# An antibody Fv against glyoxalase domain-containing protein 5

A loop arginine, within reach of both antibody chains, marks this site on glyoxalase domain-containing protein 5. Nearby, a helix presents alanines and aromatic rings to the heavy chain, while another loop offers a tyrosine to the light chain. All structures and outcomes here are inferred from computational predictions, not measured.

Target: MIKRLDHLVLTVRDVQATCAFYTRYLQMELITFKGDRKALKFGQQKINLHQYGNEFEPKAHHPTPGSGDLCFITSEPIKLIQTRLESKGIRLEEGPVQRTGANGPILSIYFRDPDGNLLELSNEL

Starting Fv: VH: QITLKESGPTLVKPTQTLTLTCTVSGFPLTNTFINWIRQPPGKALEWLGVIFFEDFYYYNAAFMSRLTITKDNSKNQVVLTMNNMDPVDTATYYCARGGEGGPRNVFEYWGQGTLVTVSS VL: DIQMTQSPSSLSASVGDRVTITCKASQDIKFLLAWYQQKPGKAPKLLIYDASKRQTGVPDRFSGSGYGTDFTFTISSLQPEDIATYFCQQYKSRTLTFGQGTKLEIK

Predicted complex (target, then binder):
């Protein structure tokens, strides 16, 4: 019945700053849709962005900046990504460390976005 | 132990350029919003601007014609430059940032402030 | 720019009194309002954010409420160490603005 997650919504305190962060560090594609709405596209999915305190309807009951805990799978070796992110000033919160992914073990690094959402980047093992 | 500290001249003559440095420690300056706020004696605080990346910043429109904020992540420094100073610009100048995981534009951490007097 | 107007500009009260300070925004700021305490010669101290959320380490006697344009800050039982100037800040707009402050004194 369900094939995949098409998109999720993050509620963020500054939409423009989130866009700048995710394009700069995660190489996501910035998309504008419905005139003024922002999304961050990667692969066949996207993250739609809501401005905290001015969210589009319908919305989550408790739209909360910093409540995100997201894991992204990448084919690029995690060690290369870690080196690139650290050279650009990202401080890892944890990793590389092995974790359990949906399809088997994964090798992960963790860091935070501007709202304190936890971002995990992983290679499948 | 997150700290911010403002440094620079305490006396500036009218028409001169003010340069203030905010030196930070206890957190990586990279990916941290740093704001400049001032307080004229006995008056309300005035927000001047904020910097996030070297090319991502917002200035208060009232000051943007003479205001520049720059950031040097390797030195843990944010620099405020304000041209054409006038006696009405006499104020205590602060640098500030938001709390961990909190709003970037509500200030949990402040420098001690530095009083800048603009006078002949 | 969104103007923030505080009332009263100064206030005298006795220890143990309930103190109420108001802040009005010139346009709808929803809940995007903070309250600060500032003692002479010191940087401001954040007390309340998002209109009603108490910052970590702030005593329970400090509270805030409001939505839209009218906001209230309350000290439920005034203590001697609460002598300070209190002010609000809106962060609905990109340009941040502050109230002019309320000077609180003990009788």
């Amino acid at each position: 019945m369900i094939k995949r997650l098409d998109h999720l919504v993050l509620t963020v305190r500054d939409v423009q700053a989130t866009c700048a962060f995710y394009t700069r560090y995660l190489q996501m594609e910035l998309i504008t849709f419905k005139g003024d709405r922002k999304a961050l596209k990667f692969g066949q999915q996207k993250i739609n962005l809501h401005q905290y305190g001015n969210e589009f309807e319908p919305k989550a009951h408790h739209p909360t900046p910093g409540s995100g805990d997201l894991c992204f799978i990448t084919s690029e070796p995690i060690k290369l990504i870690q080196t690139r992110l650290e050279s650009k000033g990202i401080r890892l919160e944890e990793g590389p460390v092995q974790r359990t992914g949906a399809n088997g073990p994964i090798l992960s690094i963790y860091f935070r976005d501007p709202d304190g959402n936890l971002l995990e980047l992983s290679n499948e093992l | 132990q997150i700290t911010l500290k403002e440094s620079g001249p305490t006396l500036v003559k009218p028409t001169q350029t003010l340069t203030l440095t905010c030196t930070v420690s206890g957190f990586p300056l990279t990916n941290t919003f740093i704001n400049w706020i001032r307080q004229p004696p006995g008056k309300a605080l005035e927000w001047l601007g904020v910097i996030f990346f070297e090319d991502f910043y917002y200035y208060n429109a009232a000051f943007m014609s003479r205001l520049t904020i720059t950031k040097d992540n390797s030195k843990n420094q944010v620099v405020l430059t304000m041209n054409n100073m006038d006696p009405v610009d006499t104020a205590t100048y602060y640098c500030a940032r938001g709390g961990e995981g909190g709003p970037r534009n509500v200030f949990e951490y402040w420098g001690q402030g530095t009083l800048v007097t603009v006078s002949s | 720019d969104i103007q923030m107007t505080q009332s009263p500009s100064s206030l005298s009260a006795s220890v143990g009194d309930r103190v109420t300070i108001t802040c009005k925004a010139s346009q709808d700021i929803k809940f995007l309002l903070a309250w600060y305490q500032q003692k002479p010669g010191k940087a401001p101290k954040l007390l309340i954010y998002d209109a009603s959320k108490r910052q970590t380490g702030v005593p329970d006697r400090f509270s805030g409420s409001g939505y839209g344009t009218d906001f209230t800050f309350t000290i439920s039982s005034l203590q001697p160490e609460d002598i300070a100037t209190y002010f609000c800040q809106q962060y609905k707009s990109r340009t941040l603005t502050f109230g002019q402050g309320t000077k609180l004194e003990i009788k």

Binder residues carry H: for heavy or L: for light, and target residues have no prefix. Numbering is sequential along each chain, not by an antibody scheme. Each trial modifies the parent, the best design so far, and is compared with it.

## The heavy chain along the target helix

Trial 1 replaces T with N at position H:30, where the CDR-H1 threonine rests against G89. Predicted binding goes down relative to the parent. The asparagine keeps G89, reaches K88 and hydrogen-bonds to its backbone, so the contacts do not explain the decline.

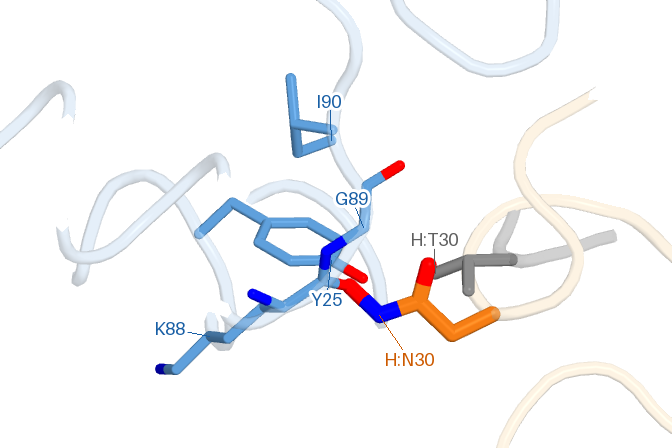
T to N at H:30 near K88 and G89, with the old side chain gray, the new one orange and target residues blue. In every panel, a dashed line is a polar contact in that particular model; some don't hold up in repeat predictions, and the text doesn't count them.

Trial 2 combines F to Y at H:52, F to Y at H:56 and G to K at H:102. H:F52 contacts A17 and P114, H:F56 covers Q16, A17 and A20, and H:G102 grazes R13. This sequence is predicted to bind far more loosely, and no reliable pose emerges. Burying hydroxyls against a largely nonpolar surface may be costly, but the lysine could also be responsible.

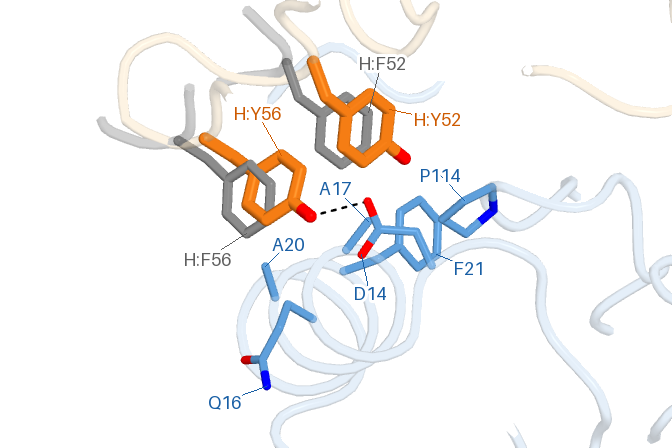
F to Y at H:52 and H:56, beside Q16, A17, A20 and P114.

Trial 3 changes only F to L at H:52, removing the ring that meets A17 and P114. In the model, this seems to disfavor complex formation. Leucine only brushes A17, while H:N31 loses its hydrogen bond to Y25 and meets F21. The ring probably fills this space better.

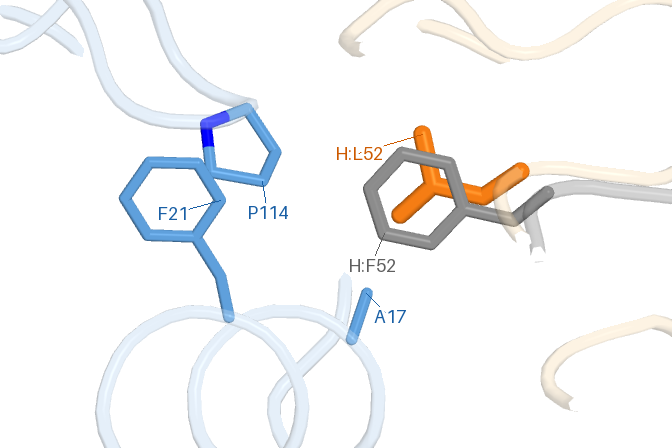
F to L at H:52, with A17, F21 and P114.

Trial 4 makes F to I at H:52, D to K at H:55 and R to S at H:104. In the parent, H:F52 meets A17 and P114, H:D55 skims R24, and H:R104 forms a salt bridge with D14. The replacements leave predicted affinity about level, and the parent stays.

H:I52 keeps A17, H:K55 has no stable partner, and H:S104 lies against R13. H:N31 trades its Y25 hydrogen bond for one to the R112 backbone and reaches D113 and P114, while H:T30 leaves G89 and H:F33 leaves A17. Gains and losses may cancel.

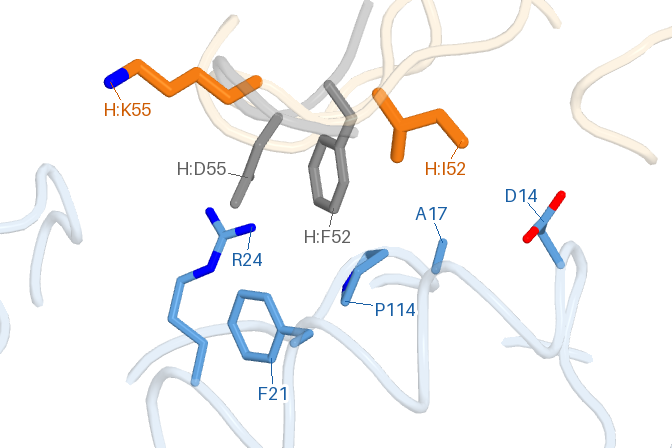
F to I at H:52 and D to K at H:55, near A17, R24 and P114.

## The CDR3 loops and the surface around R13

Trial 5 changes P to G at H:103, where the CDR-H3 proline leans on R13. Predicted binding goes up, and this design becomes the parent. Glycine itself hardly meets R13, but the H:G101 backbone now hydrogen-bonds to that arginine, and H:Y58 to D14. Releasing proline's backbone constraint plausibly lets these polar groups align.

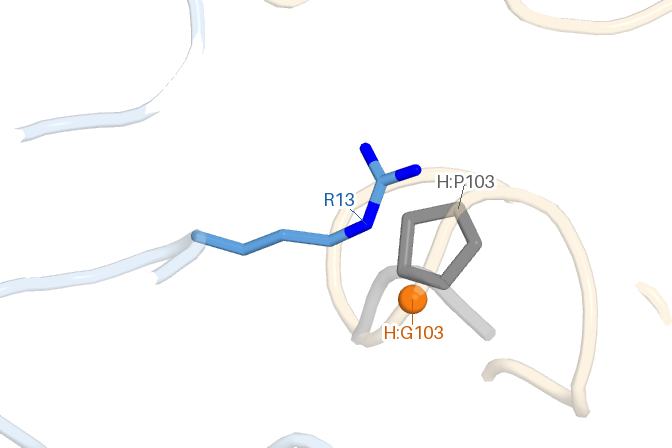
P to G at H:103, beside R13.

Trial 6 makes N to S at H:105, where the asparagine has a marginal contact with R13. The sequence is predicted to bind about as tightly as the parent and is not kept. Serine makes no lasting contact, suggesting that this side chain contributes little here.

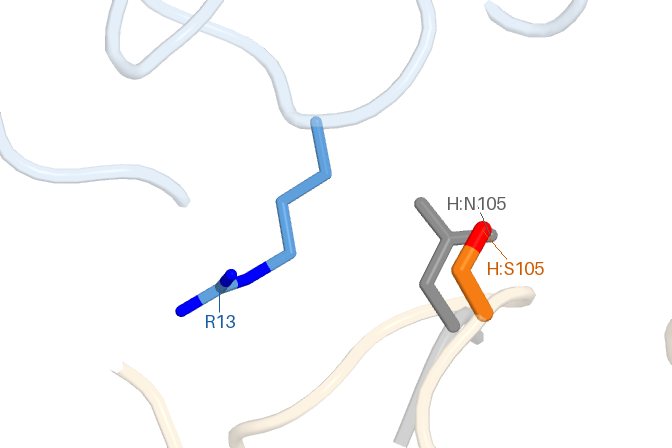
N to S at H:105, beside R13.

Trial 7 combines F to D at H:53, G to Y at H:103 and R to Q at H:104. H:F53 nestles among A20, F21, R24 and Y25, H:G103 grazes R13, and H:R104 pairs with D14. Relative to the parent, the set seems to strongly disfavor the modelled complex. No dependable pose results. A carboxylate in place of a well-packed ring is a plausible cause, though no replacement is isolated.

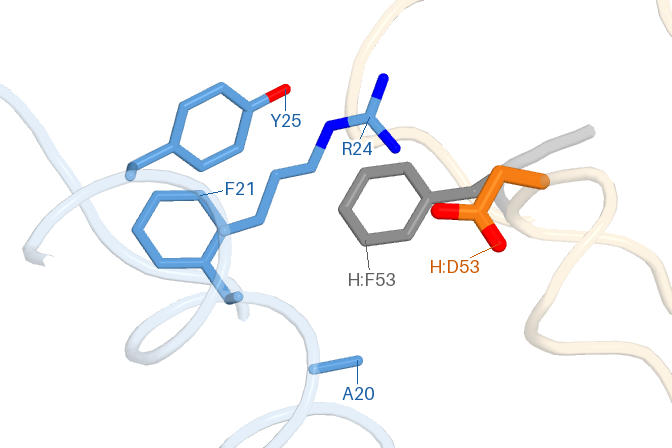
F to D at H:53, laid onto the parent's pose among A20, F21, R24 and Y25.

Trial 8 changes R to Y at L:94 in CDR-L3, where arginine just reaches Q16. The replacement severely compromises predicted affinity, and the Fv cannot be placed with confidence. So faint a contact does not explain the loss, although a rigid ring may fit poorly at this edge.

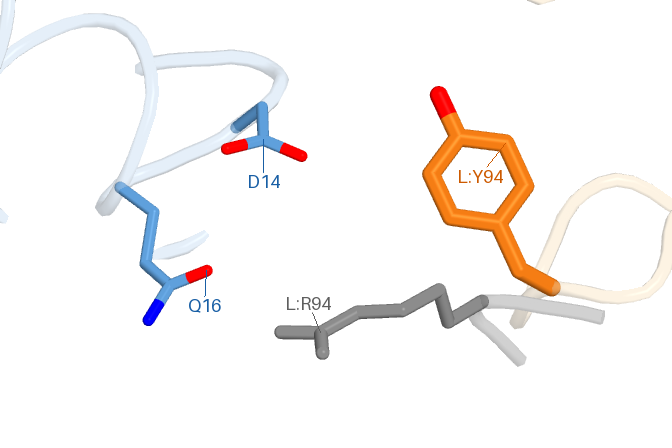
R to Y at L:94, near D14 and Q16.

## Around F21, R24 and the arginine loop

Trial 9 pairs N to L at H:31 with V to P at H:106. H:N31 rests on Y25 and hydrogen-bonds to it, while H:V106 has no consistent target contact. Computed binding rises, and both replacements carry forward.

H:L31 settles against F21 and I90, and H:P106 stays off the target. The gain comes despite losing the H:G101 hydrogen bond and the salt bridges from H:R104 to D14 and L:D50 to R13. Leucine likely suits its hydrophobic neighbors, but proline may also help by shaping CDR-H3.

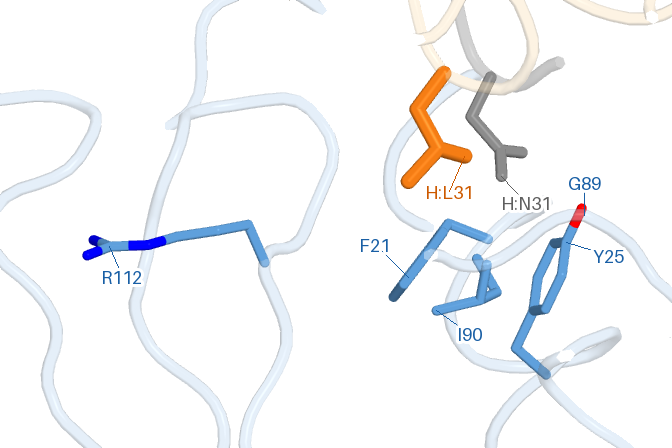
N to L at H:31, among F21, Y25 and I90.

Trial 10 makes D to Y at H:55, G to Y at H:103 and R to M at L:94. H:D55 by now forms a salt bridge with R24, H:G103 skims R13 and D14, and L:R94 brushes Q16. The sequence is expected to bind far more loosely, and its pose is uncertain. Losing the charge pair or crowding CDR-H3 could contribute, but the effects cannot be separated.

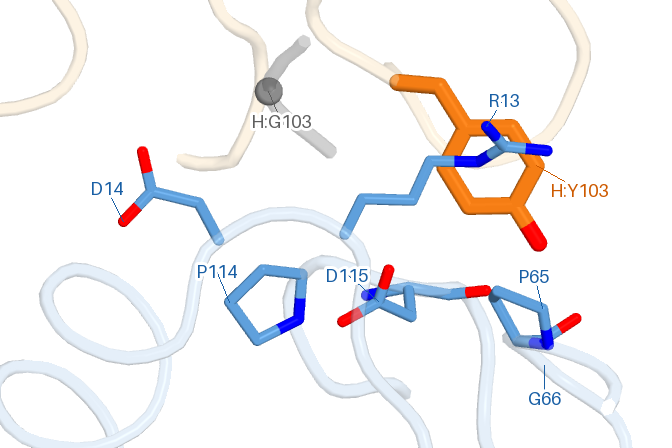
G to Y at H:103, laid onto the parent's pose near R13, D14, P65 and P114.

Trial 11 combines N to S at H:105, F to L at H:107 and R to N at L:94. H:N105 now lies against R13, H:F107 has no stable target contact, and L:R94 grazes Q16. In the model, the combination seems to favor complex formation, and it becomes the parent.

H:S105 keeps R13, while neither H:L107 nor L:N94 holds a target contact. Elsewhere, H:L31 gains D113 and H:R104 gains Q51, so the benefit may be indirect. Serine alone is neutral in trial 6, which points to its companions or the changed background.

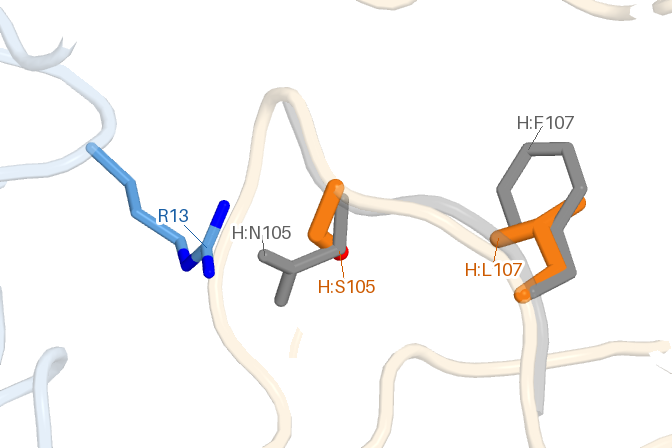
N to S at H:105 and F to L at H:107, with R13.

## Aromatic contacts of CDR-L1 and CDR-H2

Trial 12 changes L to F at L:32, where leucine sits against Y52. The replacement sharply compromises predicted affinity. The ring contacts Y52 and G53, and L:K30 gains hydrogen bonds to N54 and the G53 backbone, but the heavy chain's new D113 and Q51 contacts disappear. The extra bulk may shift the whole Fv.

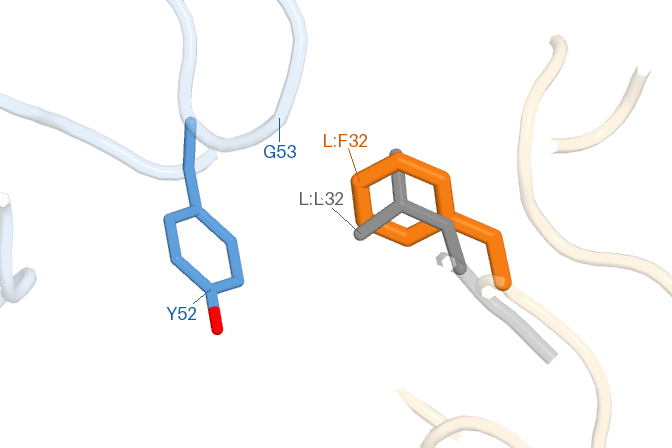
L to F at L:32, beside Y52 and G53.

Trial 13 pairs F to V at H:52 with F to Y at H:53. The first ring touches A17 and P114, the second A20, F21, R24 and Y25. Predicted binding is roughly flat, so the parent stands. Valine has no steady contact, while tyrosine meets A17 and A20 and hydrogen-bonds to the A17 backbone. That bond, with new packing of H:Y58 on D14 and L:L32 on G53, may offset the losses.

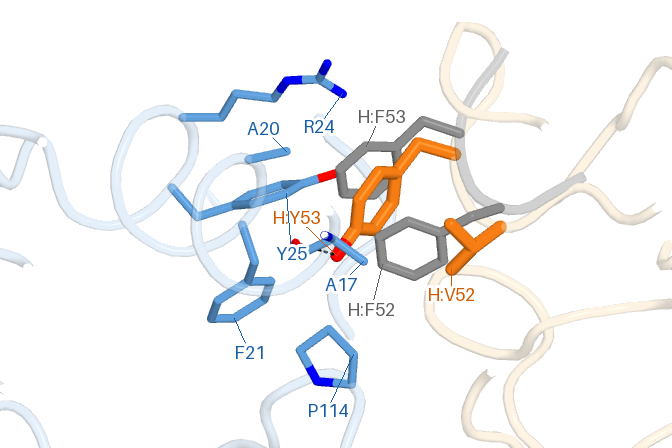
F to V at H:52 and F to Y at H:53, near A17, A20, F21 and P114.

Trial 14 makes F to I at L:31, whose ring spans Y52 and G53. The sequence is predicted to bind more loosely. Isoleucine retains only Y52. L:L32 picks up G53 and L:D50 regains its R13 salt bridge, but H:L31 loses D113 and H:S105 loses R13. A flat ring probably covers this loop better than a branched side chain.

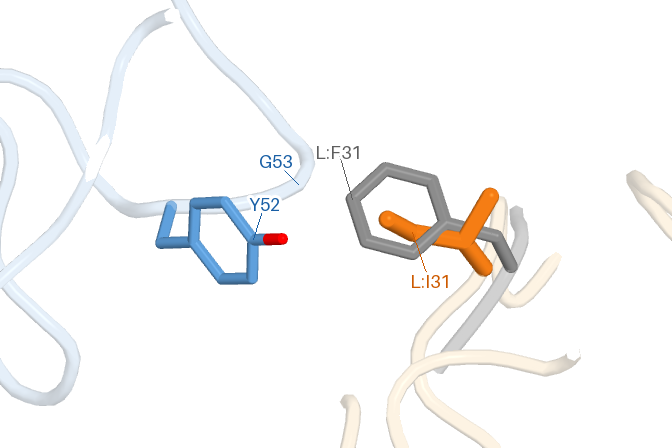
F to I at L:31, beside Y52 and G53.

Trial 15 changes F to W at H:56, which lies over Q16, A17 and A20. Relative to the parent, this seems to greatly disfavor the modelled complex. Tryptophan contacts D14 and A17 instead, and the H:Y58 hydrogen bond to D14 vanishes along with the heavy chain's D113 and Q51 contacts. The indole appears too large for phenylalanine's place on the helix.

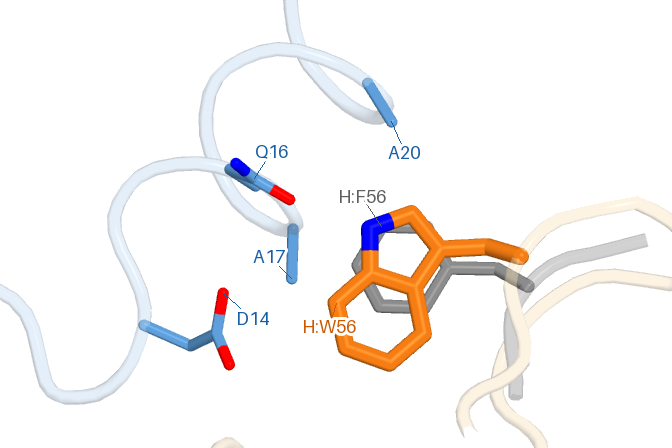
F to W at H:56, with D14, Q16, A17 and A20.

## The whole interface

The best design comes from trial 11, with a confidently modelled interface and far better predicted binding than the start. It carries N to L at H:31, P to G at H:103, N to S at H:105, V to P at H:106, F to L at H:107 and R to N at L:94.

Final Fv: VH: QITLKESGPTLVKPTQTLTLTCTVSGFPLTLTFINWIRQPPGKALEWLGVIFFEDFYYYNAAFMSRLTITKDNSKNQVVLTMNNMDPVDTATYYCARGGEGGGRSPLEYWGQGTLVTVSS VL: DIQMTQSPSSLSASVGDRVTITCKASQDIKFLLAWYQQKPGKAPKLLIYDASKRQTGVPDRFSGSGYGTDFTFTISSLQPEDIATYFCQQYKSNTLTFGQGTKLEIK

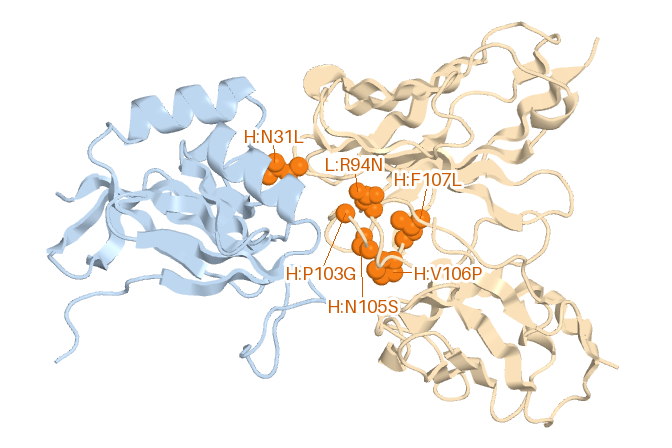
The final complex, with the target pale blue, the binder pale orange and side chains that differ from the start as orange spheres.

The predictions favor nonpolar cover for the target helix, with phenylalanines at H:52, H:53 and H:56, and H:L31 against F21 and I90, although that leucine is only tested alongside H:P106. Smaller residues at H:52 break even only in combination with other replacements. Around Y52, the preference is for a ring at L:31 and leucine at L:32.

Polar contacts border this packing, including H:D55 with R24, H:Y58 with D14 and the CDR-H3 backbone with R13, where glycine is favored over proline at H:103. The predictions argue against greater bulk at H:56 or L:32, tyrosine at L:94, asparagine at H:30 and, less certainly, charge at H:53 or a ring at H:103. They favor side chains sized to the surface over those that merely add local contacts.